# A Lone Aspartate Among Lysines: An Antibody Fv Against a Phage-Related Protein

The most distinctive residue of this site is an aspartate, the only acidic side chain in a patch otherwise made of lysines, histidines and greasy helix faces. The target is a phage-related protein from Bacteria candidate phyla, and the binder is an antibody Fv. Every structure and every outcome below was computed by a model that scores predicted interfaces; nothing was measured.

Target sequence: MAWNIYFFQTARGEKVVKEFIKNLEGKTIGKISHNLDLLKIHGPFLGMPYSKKLTKEISELRIRGREEIRILYTFSKNSIYLLHAFKKKTQKTPKKEIKIAEERKNILDTI

Starting Fv, heavy chain then light chain: VH: EVQLQQSGPELVKPGASVKVSCKASGYTFTDSLMYWVKQSHGKSLEWIGYILPGTGLTSYNQKFKGKATLTVDKSSSTAFMHLNSLTSEDSAVYYCARAAPGTYRVMDYWGQGTSVTVSS VL: DIVLTQSPASLAVSLGQRATISCKASQSISFIGLPFVNWYQQKPGQPPKLLIYAGSNLASAIPARFSGSGSGTDFTLNIHPVQEEDAATYYCQQSRNLEVTFGGGTKLEIK

The predicted pose of the binder on its target:
């Protein structure tokens, strides 16, 4: 029932999303933990306002509040991979951020 | 001021059902989870389930699946717990408690408790 | 579910002395270095009252003689100096998972 959630690692072993989260304020980290736990339990059924599908393969976990955080993720091999995180500065998710997530998903698919 | 006001005590016979209410005020009802917690006399606290008031999503402790059903009425900021097929094992005090994401889901406010007594 | 084991089950402490209550988790209850352990006080006929959240943070209006510490799986509540009104049952709780769990409780008596 619960999904496994993994942080994407670069070829050098860097957990870029995890490091992004570490630098946030405690209240924001608590909200991220909460939304990740919801994603773990509800998986694909987690919808707005917590999650939004961006492409066929990339979804966006939404952390709202004083800090607006987005975590791009994918379902792969019966698990959830957190691919990219950023602070939202515009209403629309920039294509650059989606491209980063897509590139990281392609790396996962070659393993 | 945050308040969670629960409905009054219930004295019921085995096999009956009860519906406990928890009216929330003093905060945005949809910004927090609502948990329900059981405490049998002289015993520890045991989570029953939670509901996300904004979406209606629920999850239950496996022990209470089929026993408890959680719902909300957003327009009245009220959470409900329905317990069916009551036995003496269901006699307890039942609490609602809010848990906010930004406070690490700590239960900072609790209802006053609803005593449910099941006797023949 | 994550099991929390409290010890001792009961203790009697002289007025003005130190009470120390232990809570051990069956697995890590931290996220990104933040411990998701909380402590509650409960007096007969009352709901639990929050004392400490996220390991060591004092809840609003709670006196500084209450303190929480610990890391990993081992956590401690200290009450020093113990006063008459501290006679109560104390519970630890983990909120790391949505499936929250509580310790078995520790009854504190003032001798």
């Amino acid at each position: 029932m619960a999904w496994n959630i993994y942080f994407f690692q670069t070829a050098r072993g860097e957990k870029v999303v995890k490091e992004f989260i570490k630098n946030l304020e405690g209240k924001t980290i608590g909200k991220i933990s909460h939304n990740l736990d919801l994603l773990k339990i509800h998986g694909p059924f987690l919808g707005m306002p917590y999650s939004k599908k961006l492409t066929k393969e990339i979804s966006e976990l939404r952390i709202r509040g004083r800090e607006e955080i987005r975590i791009l993720y994918t379902f792969s091999k019966n698990s959830i991979y957190l691919l990219h995180a950023f602070k939202k500065k515009t209403q629309k998710t920039p294509k650059k951020e989606i491209k980063i997530a897509e590139e990281r998903k392609n790396i996962l698919d070659t393993i | 001021e945050v308040q969670l006001q629960q409905s009054g005590p219930e004295l019921v016979k085995p096999g009956a059902s009860v519906k406990v209410s928890c009216k929330a005020s003093g905060y945005t009802f949809t910004d927090s989870l609502m948990y329900w917690v059981k405490q049998s006399h002289g015993k520890s606290l045991e989570w029953i389930g939670y509901i996300l008031p904004g979406t209606g999503l629920t999850s239950y402790n496996q022990k209470f699946k089929g026993k408890a059903t959680l719902t909300v009425d957003k327009s009245s900021s009220t959470a409900f717990m329905h317990l069916n097929s009551l036995t003496s094992e269901d006699s307890a005090v039942y609490y609602c408690a809010r848990a906010a994401p930004g406070t690490y889901r700590v239960m900072d406010y609790w209802g006053q408790g609803t005593s449910v007594t099941v006797s023949s | 579910d994550i099991v929390l084991t409290q010890s001792p089950a009961s203790l009697a402490v002289s007025l003005g002395q130190r009470a120390t209550i232990s809570c051990k988790a069956s697995q890590s209850i931290s996220f990104i270095g933040l411990p998701f352990v909380n402590w509650y006080q409960q007096k007969p006929g009352q709901p639990p009252k929050l004392l400490i959240y996220a390991g060591s943070n004092l809840a609003s209006a709670i006196p500084a003689r209450f303190s929480g510490s610990g890391s990993g799986t081992d956590f401690t509540l200290n009450i020093h100096p113990v006063q008459e009104e501290d006679a109560a049952t104390y519970y630890c709780q983990q909120s790391r998972n949505l499936e929250v769990t509580f310790g078995g409780g520790t009854k504190l008596e003032i001798k």

Residues are numbered sequentially along each chain; H: and L: mark the binder's heavy and light chains. The aspartate is target Asp37. In the starting model, H:Arg105 and L:Arg96 both formed salt bridges with it. Around that charged centre, H:Leu33, H:Leu52 and H:Leu57 lay over target His34, Leu38, Tyr50 and His42, while H:Tyr50 hydrogen-bonded to His42. On the other side, L:Phe31, L:Ile32, L:Leu34 and L:Phe36 covered Ile21, Lys22, Ile29, Ser33 and Leu36. Each round below changed the reference, meaning the best design so far.

## 1. H:G102W with H:R105H

Given G102W and R105H, both in the third heavy-chain loop, the binder was predicted to bind the target worse, so the reference stayed. H:Arg105 had hydrogen-bonded to His34 and paired with Asp37; His105 kept only packing against His34. Trp102, like the glycine before it, made only slight contact with Lys27 and Lys31, and neighbouring H:Pro101 lost its contacts with Lys31 and His34. A likely reason is the lost salt bridge, since histidine is largely uncharged at neutral pH, but the pair was not separated.

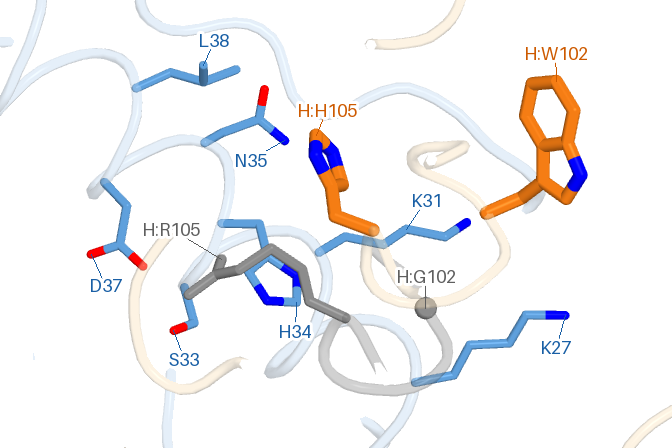
H:R105H and H:G102W near target Lys31, His34 and Asp37, with the old side chains in gray, the new ones in orange and the target's residues in blue. In every panel, a dashed line is a polar contact in that particular model; the text counts only contacts that most of the models share.

## 2. L:F31P with L:F36Y

The variant with F31P and F36Y, both in the first light-chain loop, looked like a far worse binder than the reference in the model, and was set aside. L:Phe31 had rested on Ile29, Ser33 and Leu36; Pro31 held no steady contact. Tyr36 only grazed Ser33, where Phe36 had packed. The predicted pose shifted, and L:Ile32 lost Ile21 and Lys22. Proline's smaller, non-aromatic surface may have covered the greasy patch poorly, though the tyrosine's share is unknown.

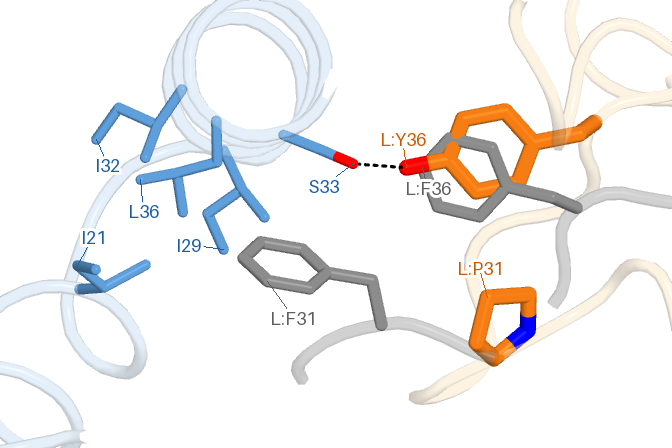
L:F31P and L:F36Y beside target Ile29, Ser33 and Leu36.

## 3. H:R105V with L:L98K

Once R105V and L98K were introduced, the predicted interaction between binder and target weakened greatly; the reference did not change. Val105 made only slight contact with His34, and the hydrogen bond and the Asp37 salt bridge of H:Arg105 were gone. On the light chain's third loop, Leu98 had packed on Asp37 and Leu38; Lys98 packed on Asp37 and Ile41, without a salt bridge in the model. The pose moved too. Valine cannot carry a charge to Asp37, which probably hurt, but the lysine may have contributed.

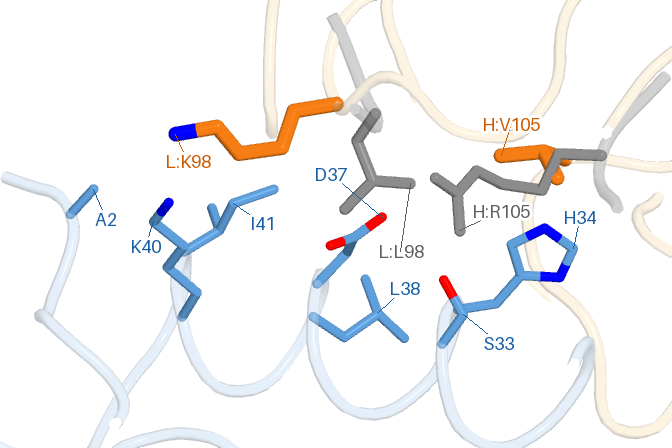
H:R105V and L:L98K around target His34, Asp37, Leu38 and Ile41.

## 4. H:Y50R with L:R96D

In the computational screen, Y50R in the second heavy-chain loop together with R96D in the third light-chain loop was predicted to weaken binding severely, and the reference was kept. Before the changes, H:Tyr50 hydrogen-bonded to His42 and L:Arg96 formed a salt bridge with Asp37. Afterwards the model could not place either new side chain reliably, so there are no new contacts to interpret. Charge offers one inference: Asp96 would bring a negative group towards the negative Asp37.

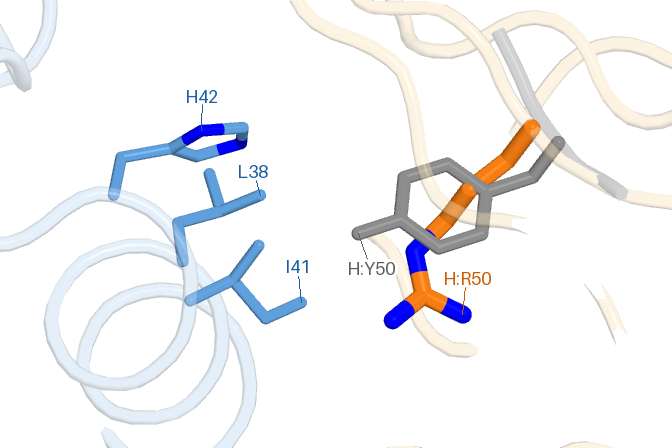
H:Y50R in the neighbourhood of target Leu38, Ile41 and His42.

## 5. H:L33F with H:R105P

The variant carrying L33F, in the first heavy-chain loop, and R105P was likely to bind the target less avidly than the reference, according to the model, and was not carried forward. Phe33 still packed on His34, as leucine had. Pro105 touched Gly30 and His34 but gave up the hydrogen bond to His34 and the salt bridge with Asp37. New contacts by H:Leu57 with Phe45 and by L:Leu98 with Ile41 did not rescue the prediction. Proline's lack of charge is the plausible cause, though Phe33 was not tested alone.

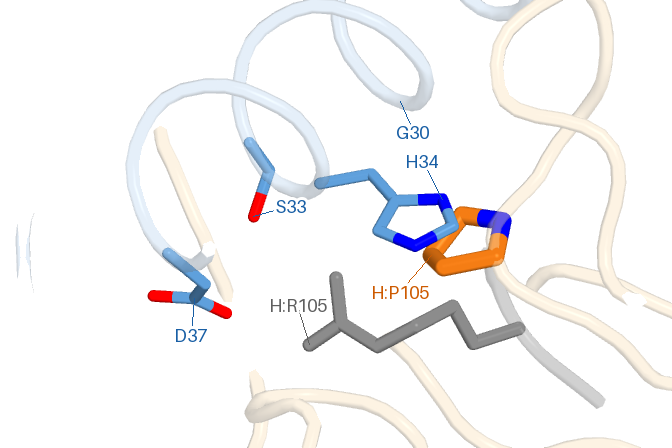
H:R105P near target Gly30, His34 and Asp37.

## 6. L:I32T

With I32T applied to the first light-chain loop, predicted binding went down, and the reference remained in place. This change was made alone, so the effect belongs to it. L:Ile32 had packed on Ile21 and Lys22; Thr32 kept Lys22 but lost Ile21. L:Phe31 picked up a contact with Ile21, evidently not enough to compensate. Threonine is more polar than isoleucine, which probably suits this greasy spot less well.

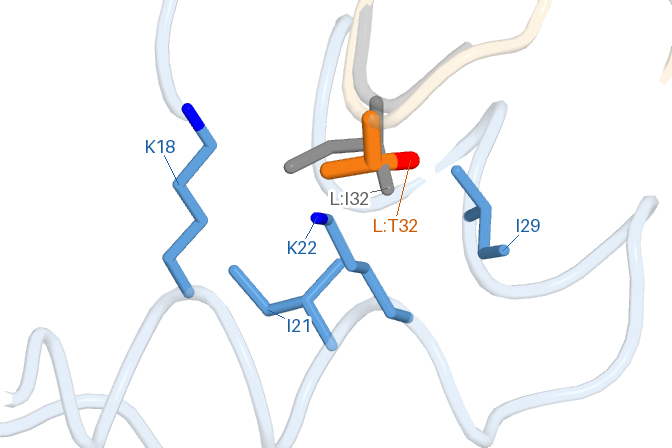
L:I32T beside target Ile21 and Lys22.

## 7. L:F31M with L:L34Y

Given F31M and L34Y, again in the first light-chain loop, the binder was predicted to bind the target much worse, and the reference stood. L:Phe31 had covered Ile29, Ser33 and Leu36, and L:Leu34 had packed on Ile29. The model found no trustworthy position for either replacement. The contacts therefore cannot explain the loss, nor show which change did more harm.

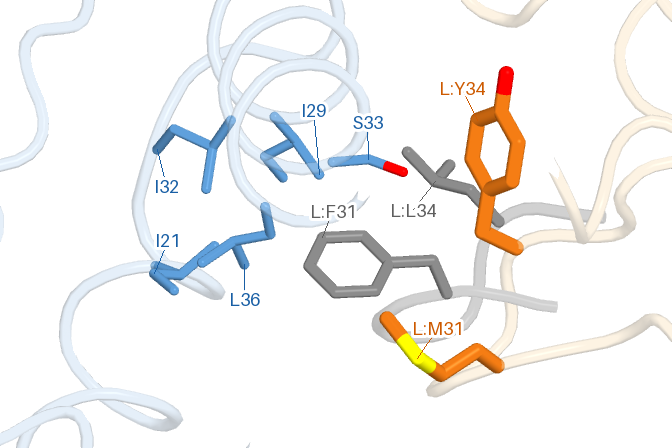
L:F31M and L:L34Y near target Ile29, Ser33 and Leu36, with the variant laid onto the earlier design's pose.

## 8. H:R105K with L:I32F

The variant with R105K and I32F looked like a better binder than the reference in the model, and it became the new reference. Lys105 kept the salt bridge with Asp37 and the packing on His34, and its hydrogen bond moved from His34 to Ser33. Phe32 reached much further than isoleucine, packing on Phe7, Lys18, Ile21, Lys22 and Ile29. H:Leu33 and H:Tyr50 also gained Leu38. A kept positive charge and a larger aromatic surface fit the gain, but the two changes were not tested apart.

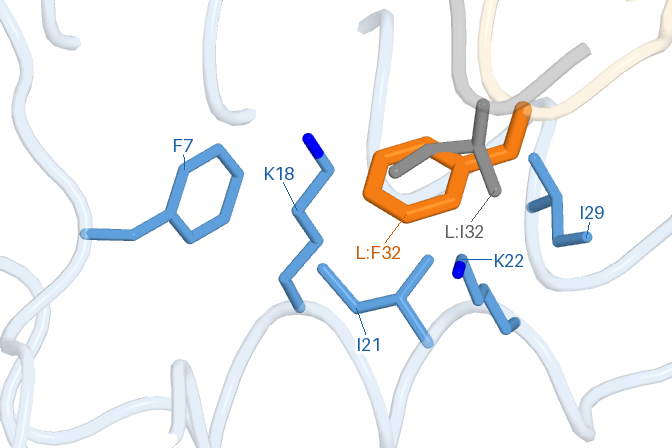
L:I32F among target Phe7, Lys18, Ile21, Lys22 and Ile29.

## 9. H:L33G with H:G102M

Once L33G and G102M were introduced into the new reference, the predicted interaction weakened, and the reference was retained. H:Leu33 had packed on His34 and Leu38; Gly33 made no steady contact. Met102 did gain packing on Lys31, where glycine had offered little. H:Leu57 exchanged Phe45 for Leu46. Glycine has no side chain with which to cover Leu38, the likeliest reason for the loss, although Met102 cannot be cleared.

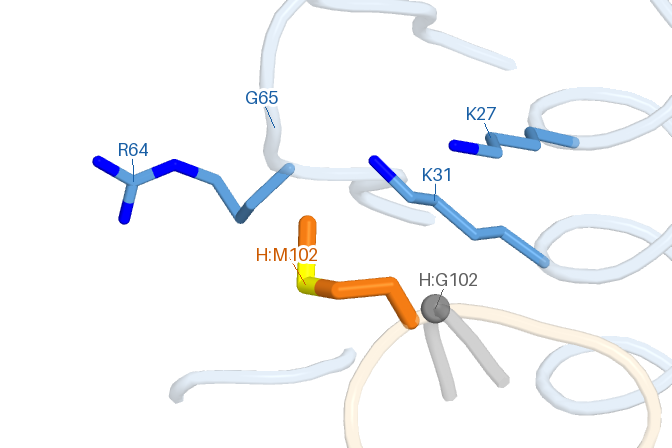
H:G102M near target Lys27 and Lys31.

## 10. H:A99L

In the computational screen, A99L, at the start of the third heavy-chain loop, was predicted to strengthen binding, and the variant became the reference. Being a single change, it earns the credit, yet its own contacts say little: Leu99 touched His34 as lightly as alanine had. Nearby, H:Lys105 gained packing on Ser33, while H:Leu33 lost His34 and H:Tyr104 moved its hydrogen bond from the backbone of Gly26 to that of Lys27. These contacts do not account for the gain.

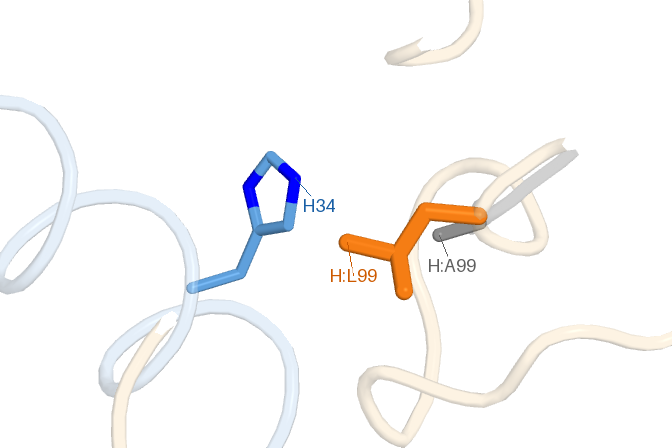
H:A99L beside target His34.

## 11. H:Y104L with L:N97Y

The variant with Y104L and N97Y, in the third loops of the two chains, was likely to bind about as well as the reference, by the model's estimate, and was not adopted. H:Tyr104 had packed on Gly26 and Lys27 and hydrogen-bonded to the Lys27 backbone; Leu104 only skimmed Gly26 and Gly30. Tyr97 stayed at the margin, near Asp37 and Lys40. L:Arg96 gained a hydrogen bond to Ser33, which may have offset part of the loss.

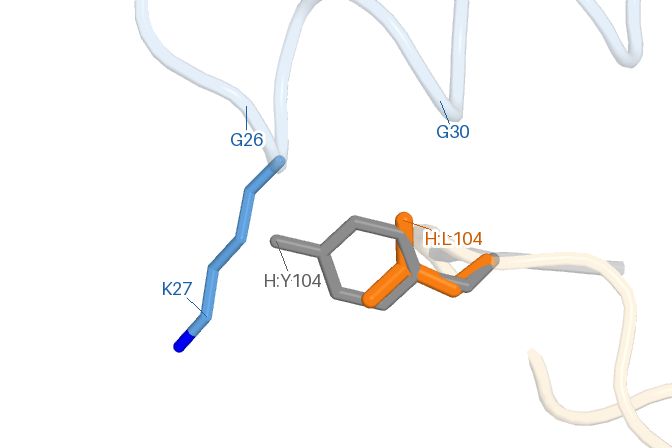
H:Y104L near target Gly26, Lys27 and Gly30.

## 12. H:L52G with L:F31T

With L52G in the second heavy-chain loop and F31T in the first light-chain loop, predicted binding went down sharply, and the reference held. H:Leu52 had packed on Leu38 and Tyr50; Gly52 made no steady contact. L:Phe31 had covered Ile29, Ile32, Ser33 and Leu36; Thr31 merely brushed Ser33. L:Arg96 also lost its salt bridge with Asp37. Two greasy side chains had been removed at once, a probable cause that cannot be divided between them.

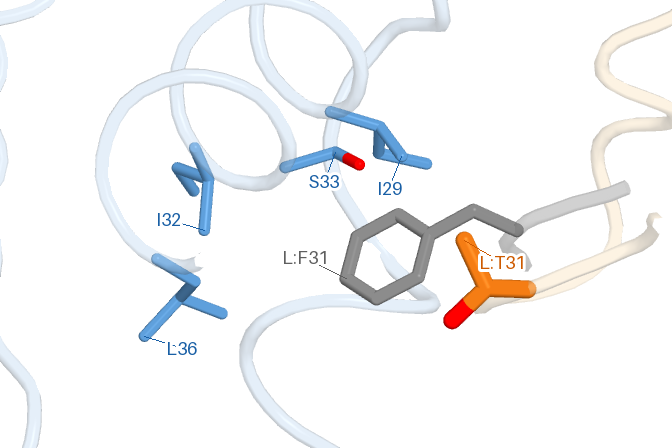
L:F31T beside target Ile29, Ile32, Ser33 and Leu36.

## 13. H:L57M

Given L57M in the second heavy-chain loop, the binder was predicted to bind the target no differently, and the reference was left as it was. Met57 packed on His42 and Phe45, exactly as leucine had. Both side chains are hydrophobic and of similar size, which probably explains the equivalence.

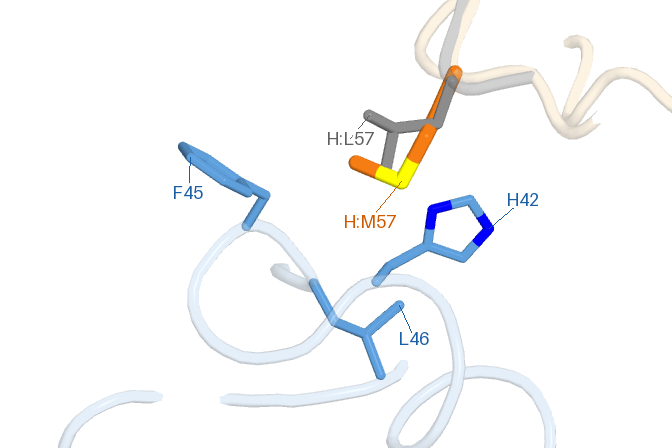
H:L57M against target His42 and Phe45.

## 14. H:Y104F

The Y104F variant looked neither better nor worse than the reference in the model, which therefore stayed. Phe104 kept the packing on Gly26 and Lys27 but, without the hydroxyl, lost the hydrogen bond to the Lys27 backbone. That bond seems to have added little to predicted binding.

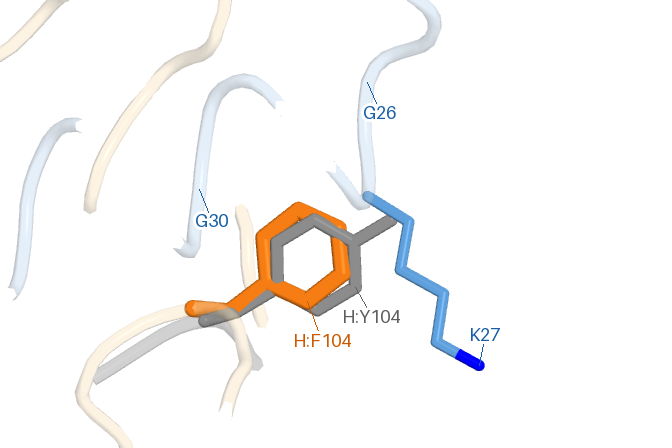
H:Y104F over target Gly26 and Lys27.

## 15. H:G102D

Once G102D was introduced, the predicted interaction persisted unaltered, and the reference was not replaced. Asp102 lay close to Lys27 and Lys31 but touched them only lightly, much as glycine had touched Lys31. Opposite charges might have been expected to help, but the model showed no salt bridge.

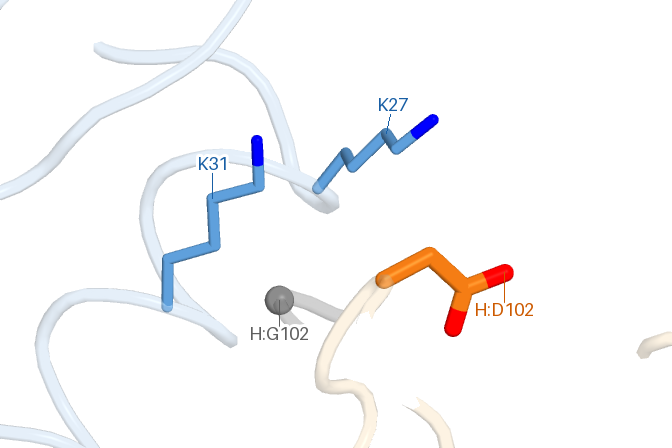
H:G102D near target Lys27 and Lys31.

## The best design

The best design was the starting Fv with H:R105K, L:I32F and H:A99L. It was predicted to bind far better than the start, with a confidently modelled interface.

Best Fv, heavy chain then light chain: VH: EVQLQQSGPELVKPGASVKVSCKASGYTFTDSLMYWVKQSHGKSLEWIGYILPGTGLTSYNQKFKGKATLTVDKSSSTAFMHLNSLTSEDSAVYYCARLAPGTYKVMDYWGQGTSVTVSS VL: DIVLTQSPASLAVSLGQRATISCKASQSISFFGLPFVNWYQQKPGQPPKLLIYAGSNLASAIPARFSGSGSGTDFTLNIHPVQEEDAATYYCQQSRNLEVTFGGGTKLEIK

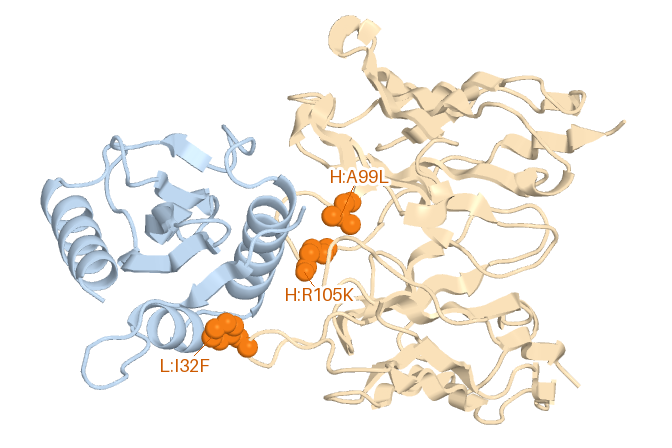
The whole complex, with the target in pale blue, the binder in pale orange and the side chains that differ from the start as orange spheres.

## What this target wants from a binder

The predictions favor a positive charge facing Asp37. At H:105, lysine kept the salt bridge and appeared in a winning pair, while histidine, valine and proline lost it and appeared in losing ones. L:Arg96 supplies a second positive charge and is best kept; aspartate there fell in a far weaker pair.

They also favor a broad, greasy light-chain surface. L:32 should be hydrophobic: threonine alone weakened binding, and phenylalanine, tested beside H:R105K, covered the most target surface. L:Phe31 is best left alone, since proline, methionine and threonine all featured in large losses, though never by themselves.

On the heavy chain, leucines at H:33 and H:52 cover Leu38, and glycine at either is best avoided, with the caution that both were tested in pairs. H:57 accepts leucine or methionine. Leucine at H:99 helped for reasons the contacts leave open. H:104 tolerated phenylalanine, and H:102 gained nothing from an acid, so neither looks like a promising place to seek strength.